# Changing a nanobody's interface with a zebrafish ACB domain

The target is the ACB domain of acyl-CoA-binding domain-containing protein 5-B from Danio rerio.

Target sequence: AQKRFEAAVKVIRSLPEDGSYDLSDDMLVLFYSYYKQATEGPCNTLKPNSWDPIGKAKWEAWKDLGNMSKDQAMTEYVQEIQLIIETLPV

Starting nanobody, numbered sequentially rather than by an antibody scheme: EVQLVESGGGVVQPGGSLRLSCAASGFTISKHSLYWYRQAAGIERELIASIYRDGSTKYVDSVKGRFTISRDNSENTMYLQMNSLRAEDTGLYYCAAQKYSGFDDSPIYWGQGTLVTVSS

Predicted complex (target, then binder):
């Protein structure tokens, strides 16, 4: 799980920023939540200030994963990458 | 270099209107949430209007129905239409941009502000 997760993270980091492959906001938040759960475990930080709407949305998505294990979060992250690859236009 | 530049501020009578512009350079706004903040003297900066990537908007109650945020991705610019202005709307107005990331790095880019004065 760990090696597949690390490979999947590298894929997400390497996506072009020029807009040719463009993940939706919902997908980015979902990847963030699994990434944080996989690397740091259940949410252990304070809620961000209300003037930071994206920070708040990302924190809430991580908090909502609850006690999901790091291994399960790694598996979920990899599964989402696989779904995206299968649905990308060629 | 990433820049946001506000314009359109000025002095206006109560009940009047102003249209603020925020022009972006060094990046394209199409993937960003865009915000207007207001800062009155002696008060903390307040988020007053948001427009998201999908076009949906949010406002604080004090401006609802009077202010309209909009975006023009083809001109790389966003706007704040301010109608029925009141003395309490006086302040510095900042535009800001932020986008989602799959990691911890979602910084807010800030403009330098444009002054709106509502006085008779």
């Amino acid at each position: 799980a760990q090696k597949r997760f690390e490979a999947a993270v590298k894929v997400i980091r390497s996506l072009p920023e020029d807009g040719s492959y463009d993940l939706s906001d919902d997908m980015l938040v979902l990847f963030y939540s699994y990434y944080k759960q996989a690397t740091e475990g259940p949410c252990n930080t304070l809620k961000p200030n209300s003037w930071d709407p994206i920070g708040k949305a990302k924190w809430e998505a991580w908090k909502d994963l609850g006690n999901m294990s790091k291994d399960q979060a790694m598996t979920e992250y990899v599964q989402e990458i696989q779904l995206i690859i299968e649905t990308l236009p060629v | 270099e990433v820049q946001l530049v506000e314009s359109g501020g000025g002095v206006v009578q109560p009940g009047g209107s102003l249209r603020l512009s925020c022009a972006a350079s060094g990046f394209t706004i199409s993937k960003h949430s865009l915000y207007w903040y207001r800062q009155a003297a002696g008060i903390e900066r307040e988020l007053i209007a948001s427009i998201y990537r999908d076009g949906s908007t949010k406002y604080v109650d004090s401006v609802k129905g009077r202010f309209t945020i909009s975006r023009d991705n083809s001109e790389n610019t966003m706007y704040l239409q301010m109608n029925s202005l009141r003395a309490e709307d006086t302040g510095l107005y900042y535009c800001a941009a932020q986008k989602y990331s799959g990691f911890d790095d979602s910084p807010i880019y800030w403009g330098q502000g444009t002054l709106v004065t509502v006085s008779s």

The structures here are computed, so every effect on binding is a prediction rather than a measurement.

## CDR3 against the target's helices

What do Y100K, G102R and D104F do together? In the starting design, our first template, Y100 lies against target D25, L28, V29, I54 and K58. G102 grazes target L28, F31, Y32 and Y35, while D104 bonds with target Y32 and K36.

Predicted affinity falls sharply, and the mutant cannot be placed reliably. Arginine may crowd that hydrophobic patch, but any of the changes could be responsible.

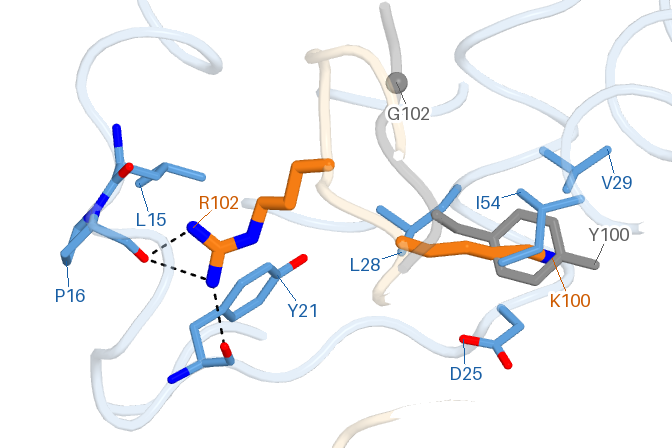
Y100K and G102R, with old side chains in gray, new ones in orange and target residues, including D25, L28, V29 and I54, in blue. Throughout, dashed lines are the polar contacts of just the one model drawn; the text follows the consensus of the predictions, so the two can differ.

What about Y100G, S101L and D104W? Besides Y100 and D104, this replaces a serine whose backbone hydrogen-bonds to target K58.

Again predicted affinity drops steeply, with no trustworthy binding arrangement. Removing the side chain at 100 plausibly costs packing, though that change is not tested alone.

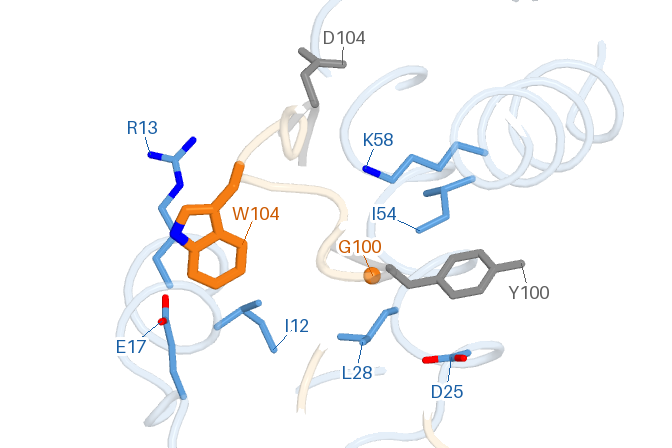
Y100G and D104W near target R13, L28, I54 and K58.

What happens with G102A, which adds a methyl group where glycine skims target L28, F31, Y32 and Y35?

Predicted affinity rises, and this mutant becomes the template. Alanine lightly touches the same residues and also reaches target I12, probably filling a little hydrophobic space. Binder K31 loses its hydrogen bond to the backbone of target E17.

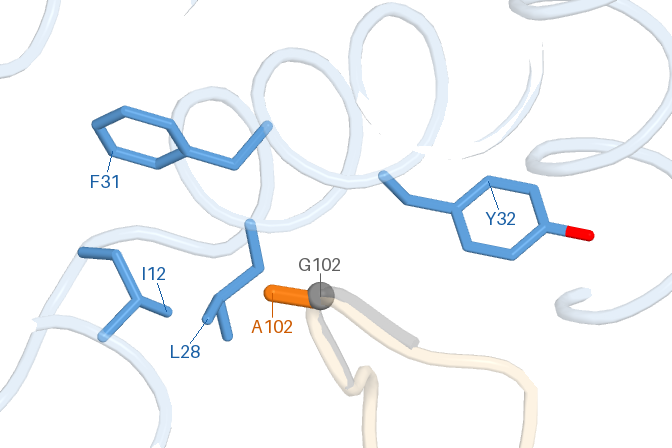
G102A among target I12, L28, F31 and Y32.

## Charged side chains in CDR1 and CDR3

How do K31R and D104E fare? K31 now only brushes target E17, G19 and D22, while D104 still engages target Y32 and K36.

Predicted affinity falls. R31 bonds with target E17 and D22, and E104 with target R13 and K58. However, the Y32 and K36 contacts disappear, as does binder F103's backbone bond to K58, and these losses may outweigh the gains.

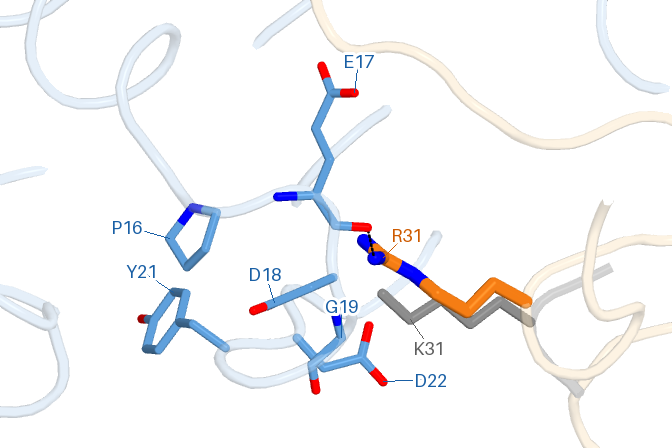
K31R beside target E17, G19 and D22.

Does K99Y matter, given that the lysine hardly reaches target I54?

It brings a large fall in predicted affinity. The tyrosine finds no lasting partner. Other contacts rearrange, with binder R53 losing its salt bridge to target D22, so the effect may be indirect.

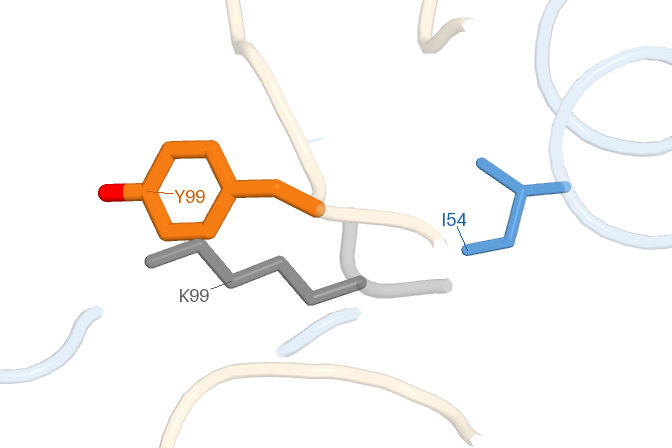
K99Y near target I54.

What does D104E do alone, lengthening the acid that meets target Y32 and K36?

Predicted affinity falls here too. E104 makes only a backbone hydrogen bond to target K58, which suggests that aspartate's shorter reach better suits Y32 and K36 in this template.

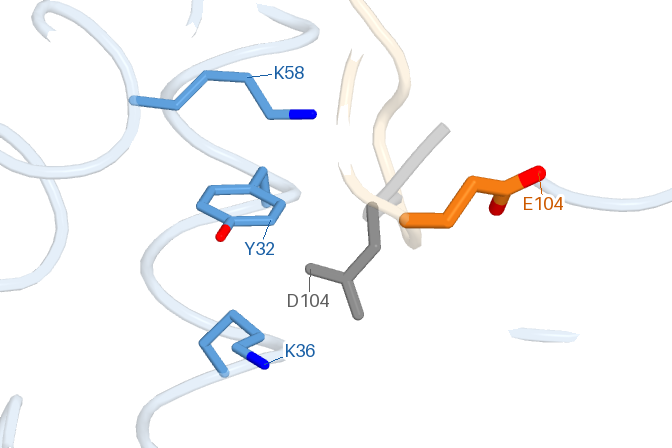
D104E with target Y32, K36 and K58.

## CDR3 packing and the neighboring loops

What comes of pairing D54N with Y100L? Binder D54 has no stable target contact, whereas Y100 rests on target D25, L28, V29, I54, A57 and K58.

The pair raises predicted affinity and forms the new template. N54 also stays clear of the target, and L100 keeps all of tyrosine's partners except A57. Binder A102 now presses on target L28, while D104 trades its Y32 and K36 contacts for a backbone bond to target K58. The smaller leucine may let the loop settle differently.

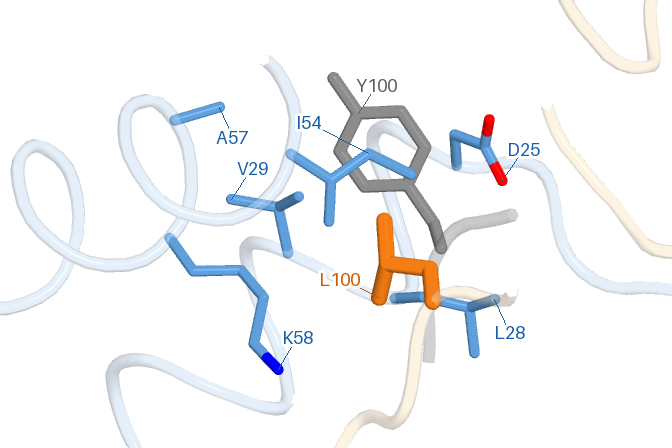
Y100L against target D25, L28, V29, I54, A57 and K58.

With D104 now bonded only through its backbone to target K58, what does D104W do?

Predicted affinity falls a long way. Tryptophan keeps that bond and leans on target R13, but binder R53 and K99 lose their salt bridges to target D22 and E17. Its bulk may disturb the wider fit.

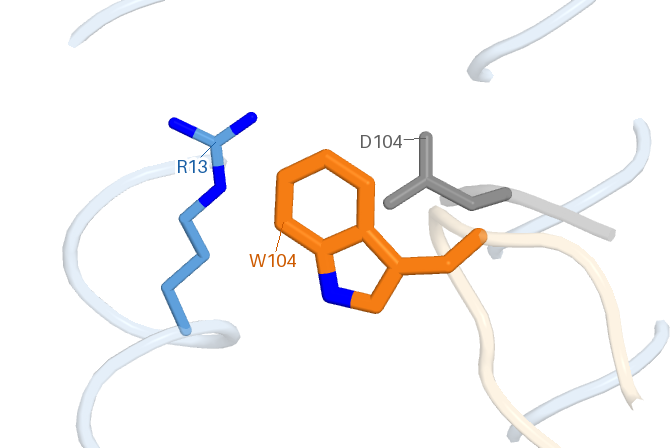
D104W next to target R13.

How about K31N, S101D and I108H? K31 bonds with target P16, E17 and D22, S101's backbone meets target K58, and I108 sits on target W51 and D52.

The result is a fall in predicted affinity. D101 adds a salt bridge to K58 and H108 keeps isoleucine's partners, but N31 retains only the E17 bond and binder A102 eases off target L28. The contacts single out no cause.

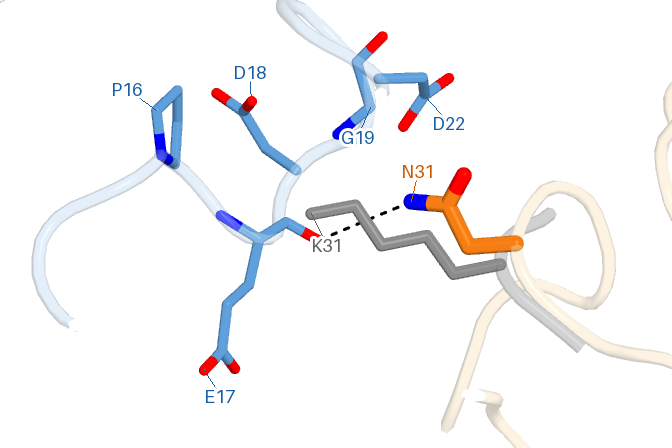
K31N near target P16, E17 and D22.

What if D104K reverses the charge on the residue whose backbone holds target K58?

Predicted affinity drops sharply. The backbone bond survives, but binder L100 stops packing against K58. Repulsion is a plausible reason, since target R13, K36 and K58 make this neighborhood positive.

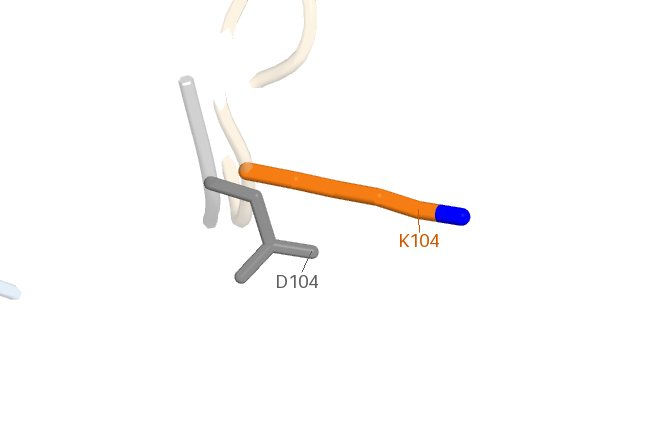
D104K, with no target residue close enough to be drawn.

What does L100Y show, returning tyrosine to leucine's place on target D25, L28, V29, I54 and K58?

Predicted affinity falls slightly. Tyrosine regains target A57, while binder R53 loses its hydrogen bond to the backbone of target L23. This isolates a small advantage for leucine and leaves the contribution of D54N uncertain.

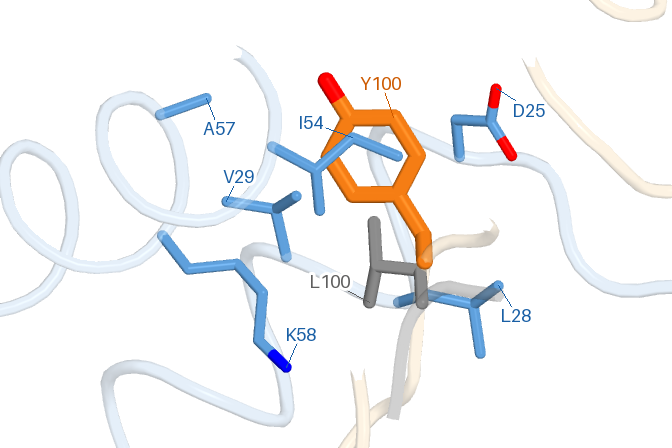
L100Y against target D25, L28, V29, I54, A57 and K58.

How do K31S, S33A and D104E combine? K31 engages target P16, E17 and D22, S33 skims target D25 and I54, and D104 has its backbone bond to target K58.

Predicted affinity rises slightly, and all three changes enter the template. S31 lets go of the target, A33 just reaches I54, and E104 adds a salt bridge to target R13. Glutamate may cost less now that the Y32 and K36 contacts are already gone, but the gain could equally come from the CDR1 changes.

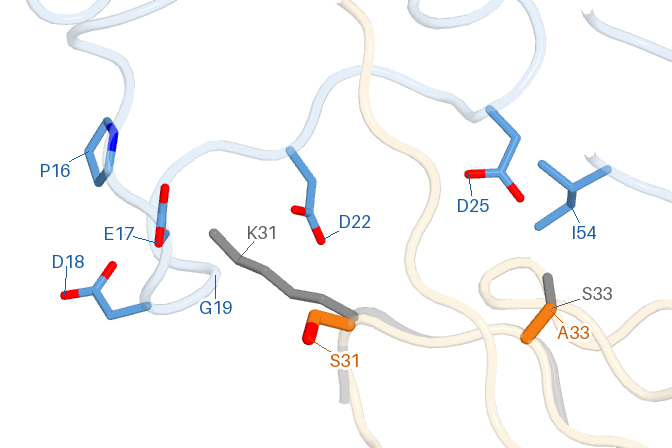
K31S and S33A near target E17, D22, D25 and I54.

## CDR2 and both sides of the CDR3 loop

What follows from R53Y with F103L? R53 forms salt bridges with target D22 and D25 and bonds to L23, while F103 nestles against target V9, I12, R13 and Y35.

Predicted affinity falls steeply, and no dependable placement emerges. Losing the charge pairing, the aromatic packing or both could explain it.

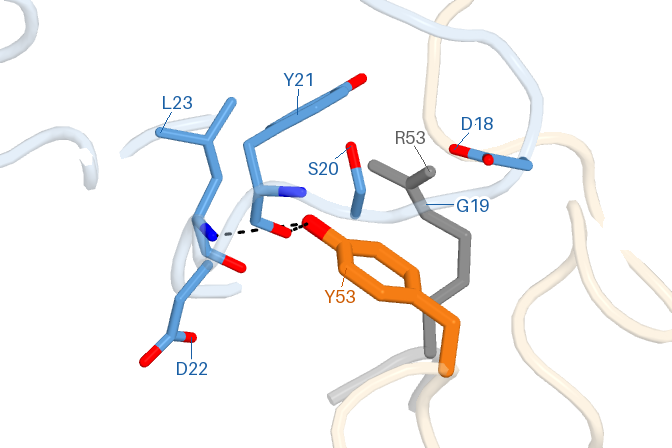
R53Y near target D22 and L23, with the old binder laid onto the new pose.

Where do L100Y, D105Y and I108N lead? L100 covers the patch around target L28 and I54, D105 grazes target K58, and I108 rests on target W51 and D52.

They lead to a large fall in predicted affinity. The binder shifts, putting Y100 on target D22, L23 and L28 and Y105 on target D52 and G55, while N108 loses touch. The new contacts apparently cannot replace the original packing.

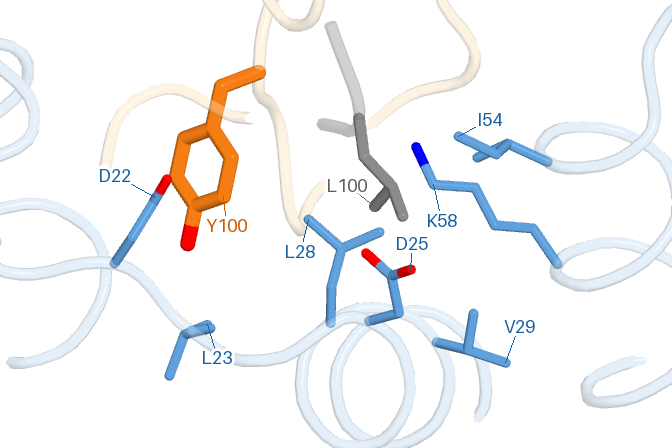
L100Y with target D22, L23, L28 and I54.

What about L100I, S101E and D105W? These replace the leucine on target L28, V29 and I54, along with the serine and aspartate beside target K58.

Predicted affinity again falls heavily. I100 no longer reaches V29 or K58, E101 keeps the backbone bond, and W105 makes only glancing contact. Binder E104 also loses target R13. Isoleucine's branching may fit less well, though its effect is not separated from the others.

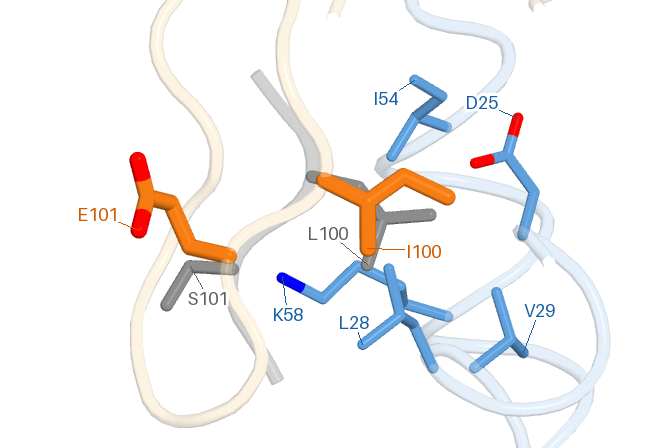
L100I and S101E near target L28, V29, I54 and K58.

How do L100Y, E104D and D105P fare? L100 packs around target L28, E104 pairs with target R13, and D105 brushes target K58.

Predicted affinity falls. D104 returns to target Y32 and K36, and P105 stays marginal. Y100 lacks leucine's contact with K58 and binder A102 loosens from target L28, so looser packing may contribute.

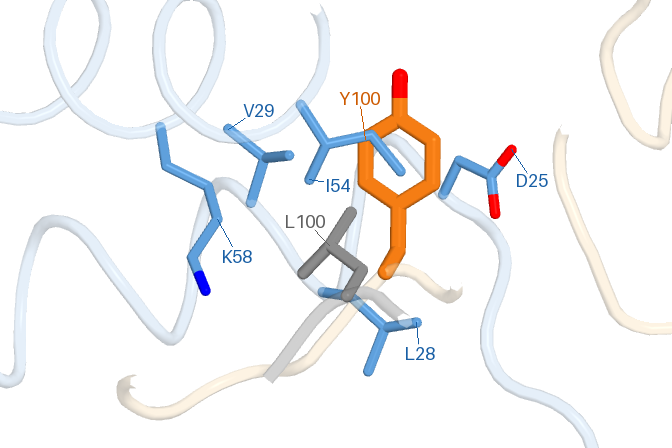
L100Y beside target D25, L28, V29, I54 and K58.

## What this target wants from a binder

The best design carries K31S, S33A, D54N, Y100L, G102A and D104E. Its predicted affinity is far above that of the start, and its modeled interface is moderately confident.

Final sequence: EVQLVESGGGVVQPGGSLRLSCAASGFTISSHALYWYRQAAGIERELIASIYRNGSTKYVDSVKGRFTISRDNSENTMYLQMNSLRAEDTGLYYCAAQKLSAFEDSPIYWGQGTLVTVSS

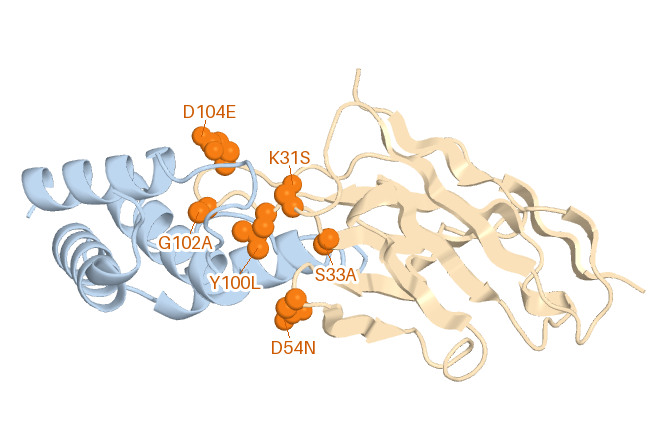
The final complex, with the target in pale blue, the binder in pale orange and side chains that differ from the start as orange spheres.

The predictions favor a closely fitted hydrophobic center in CDR3: leucine at 100 over target L28, V29 and I54, a small alanine at 102 against L28, and the aromatic F103 on target V9, I12, R13 and Y35. Single changes support the choices at 100 and 102, whereas F103 is only replaced alongside R53.

Around that center, the favored design pairs opposite charges: binder R53 with target D22 and D25, K99 with target E17, and E104 with target R13. Position 104 does best with an acid, whose preferred length seems to depend on the rest of the binder. Binder S101, E104 and S106 hydrogen-bond to target K58, while binder Y35, Y37, L47, Q98 and I108 cover the target stretch from W51 to I54.

The predictions argue against lysine or tryptophan at 104, tyrosine at 99, and replacing R53 and F103 together. Large aromatics at 105 are also suspect, though they appear only with other changes. An added salt bridge is no guarantee of higher predicted affinity, so weigh each new contact against what the rest of the interface loses.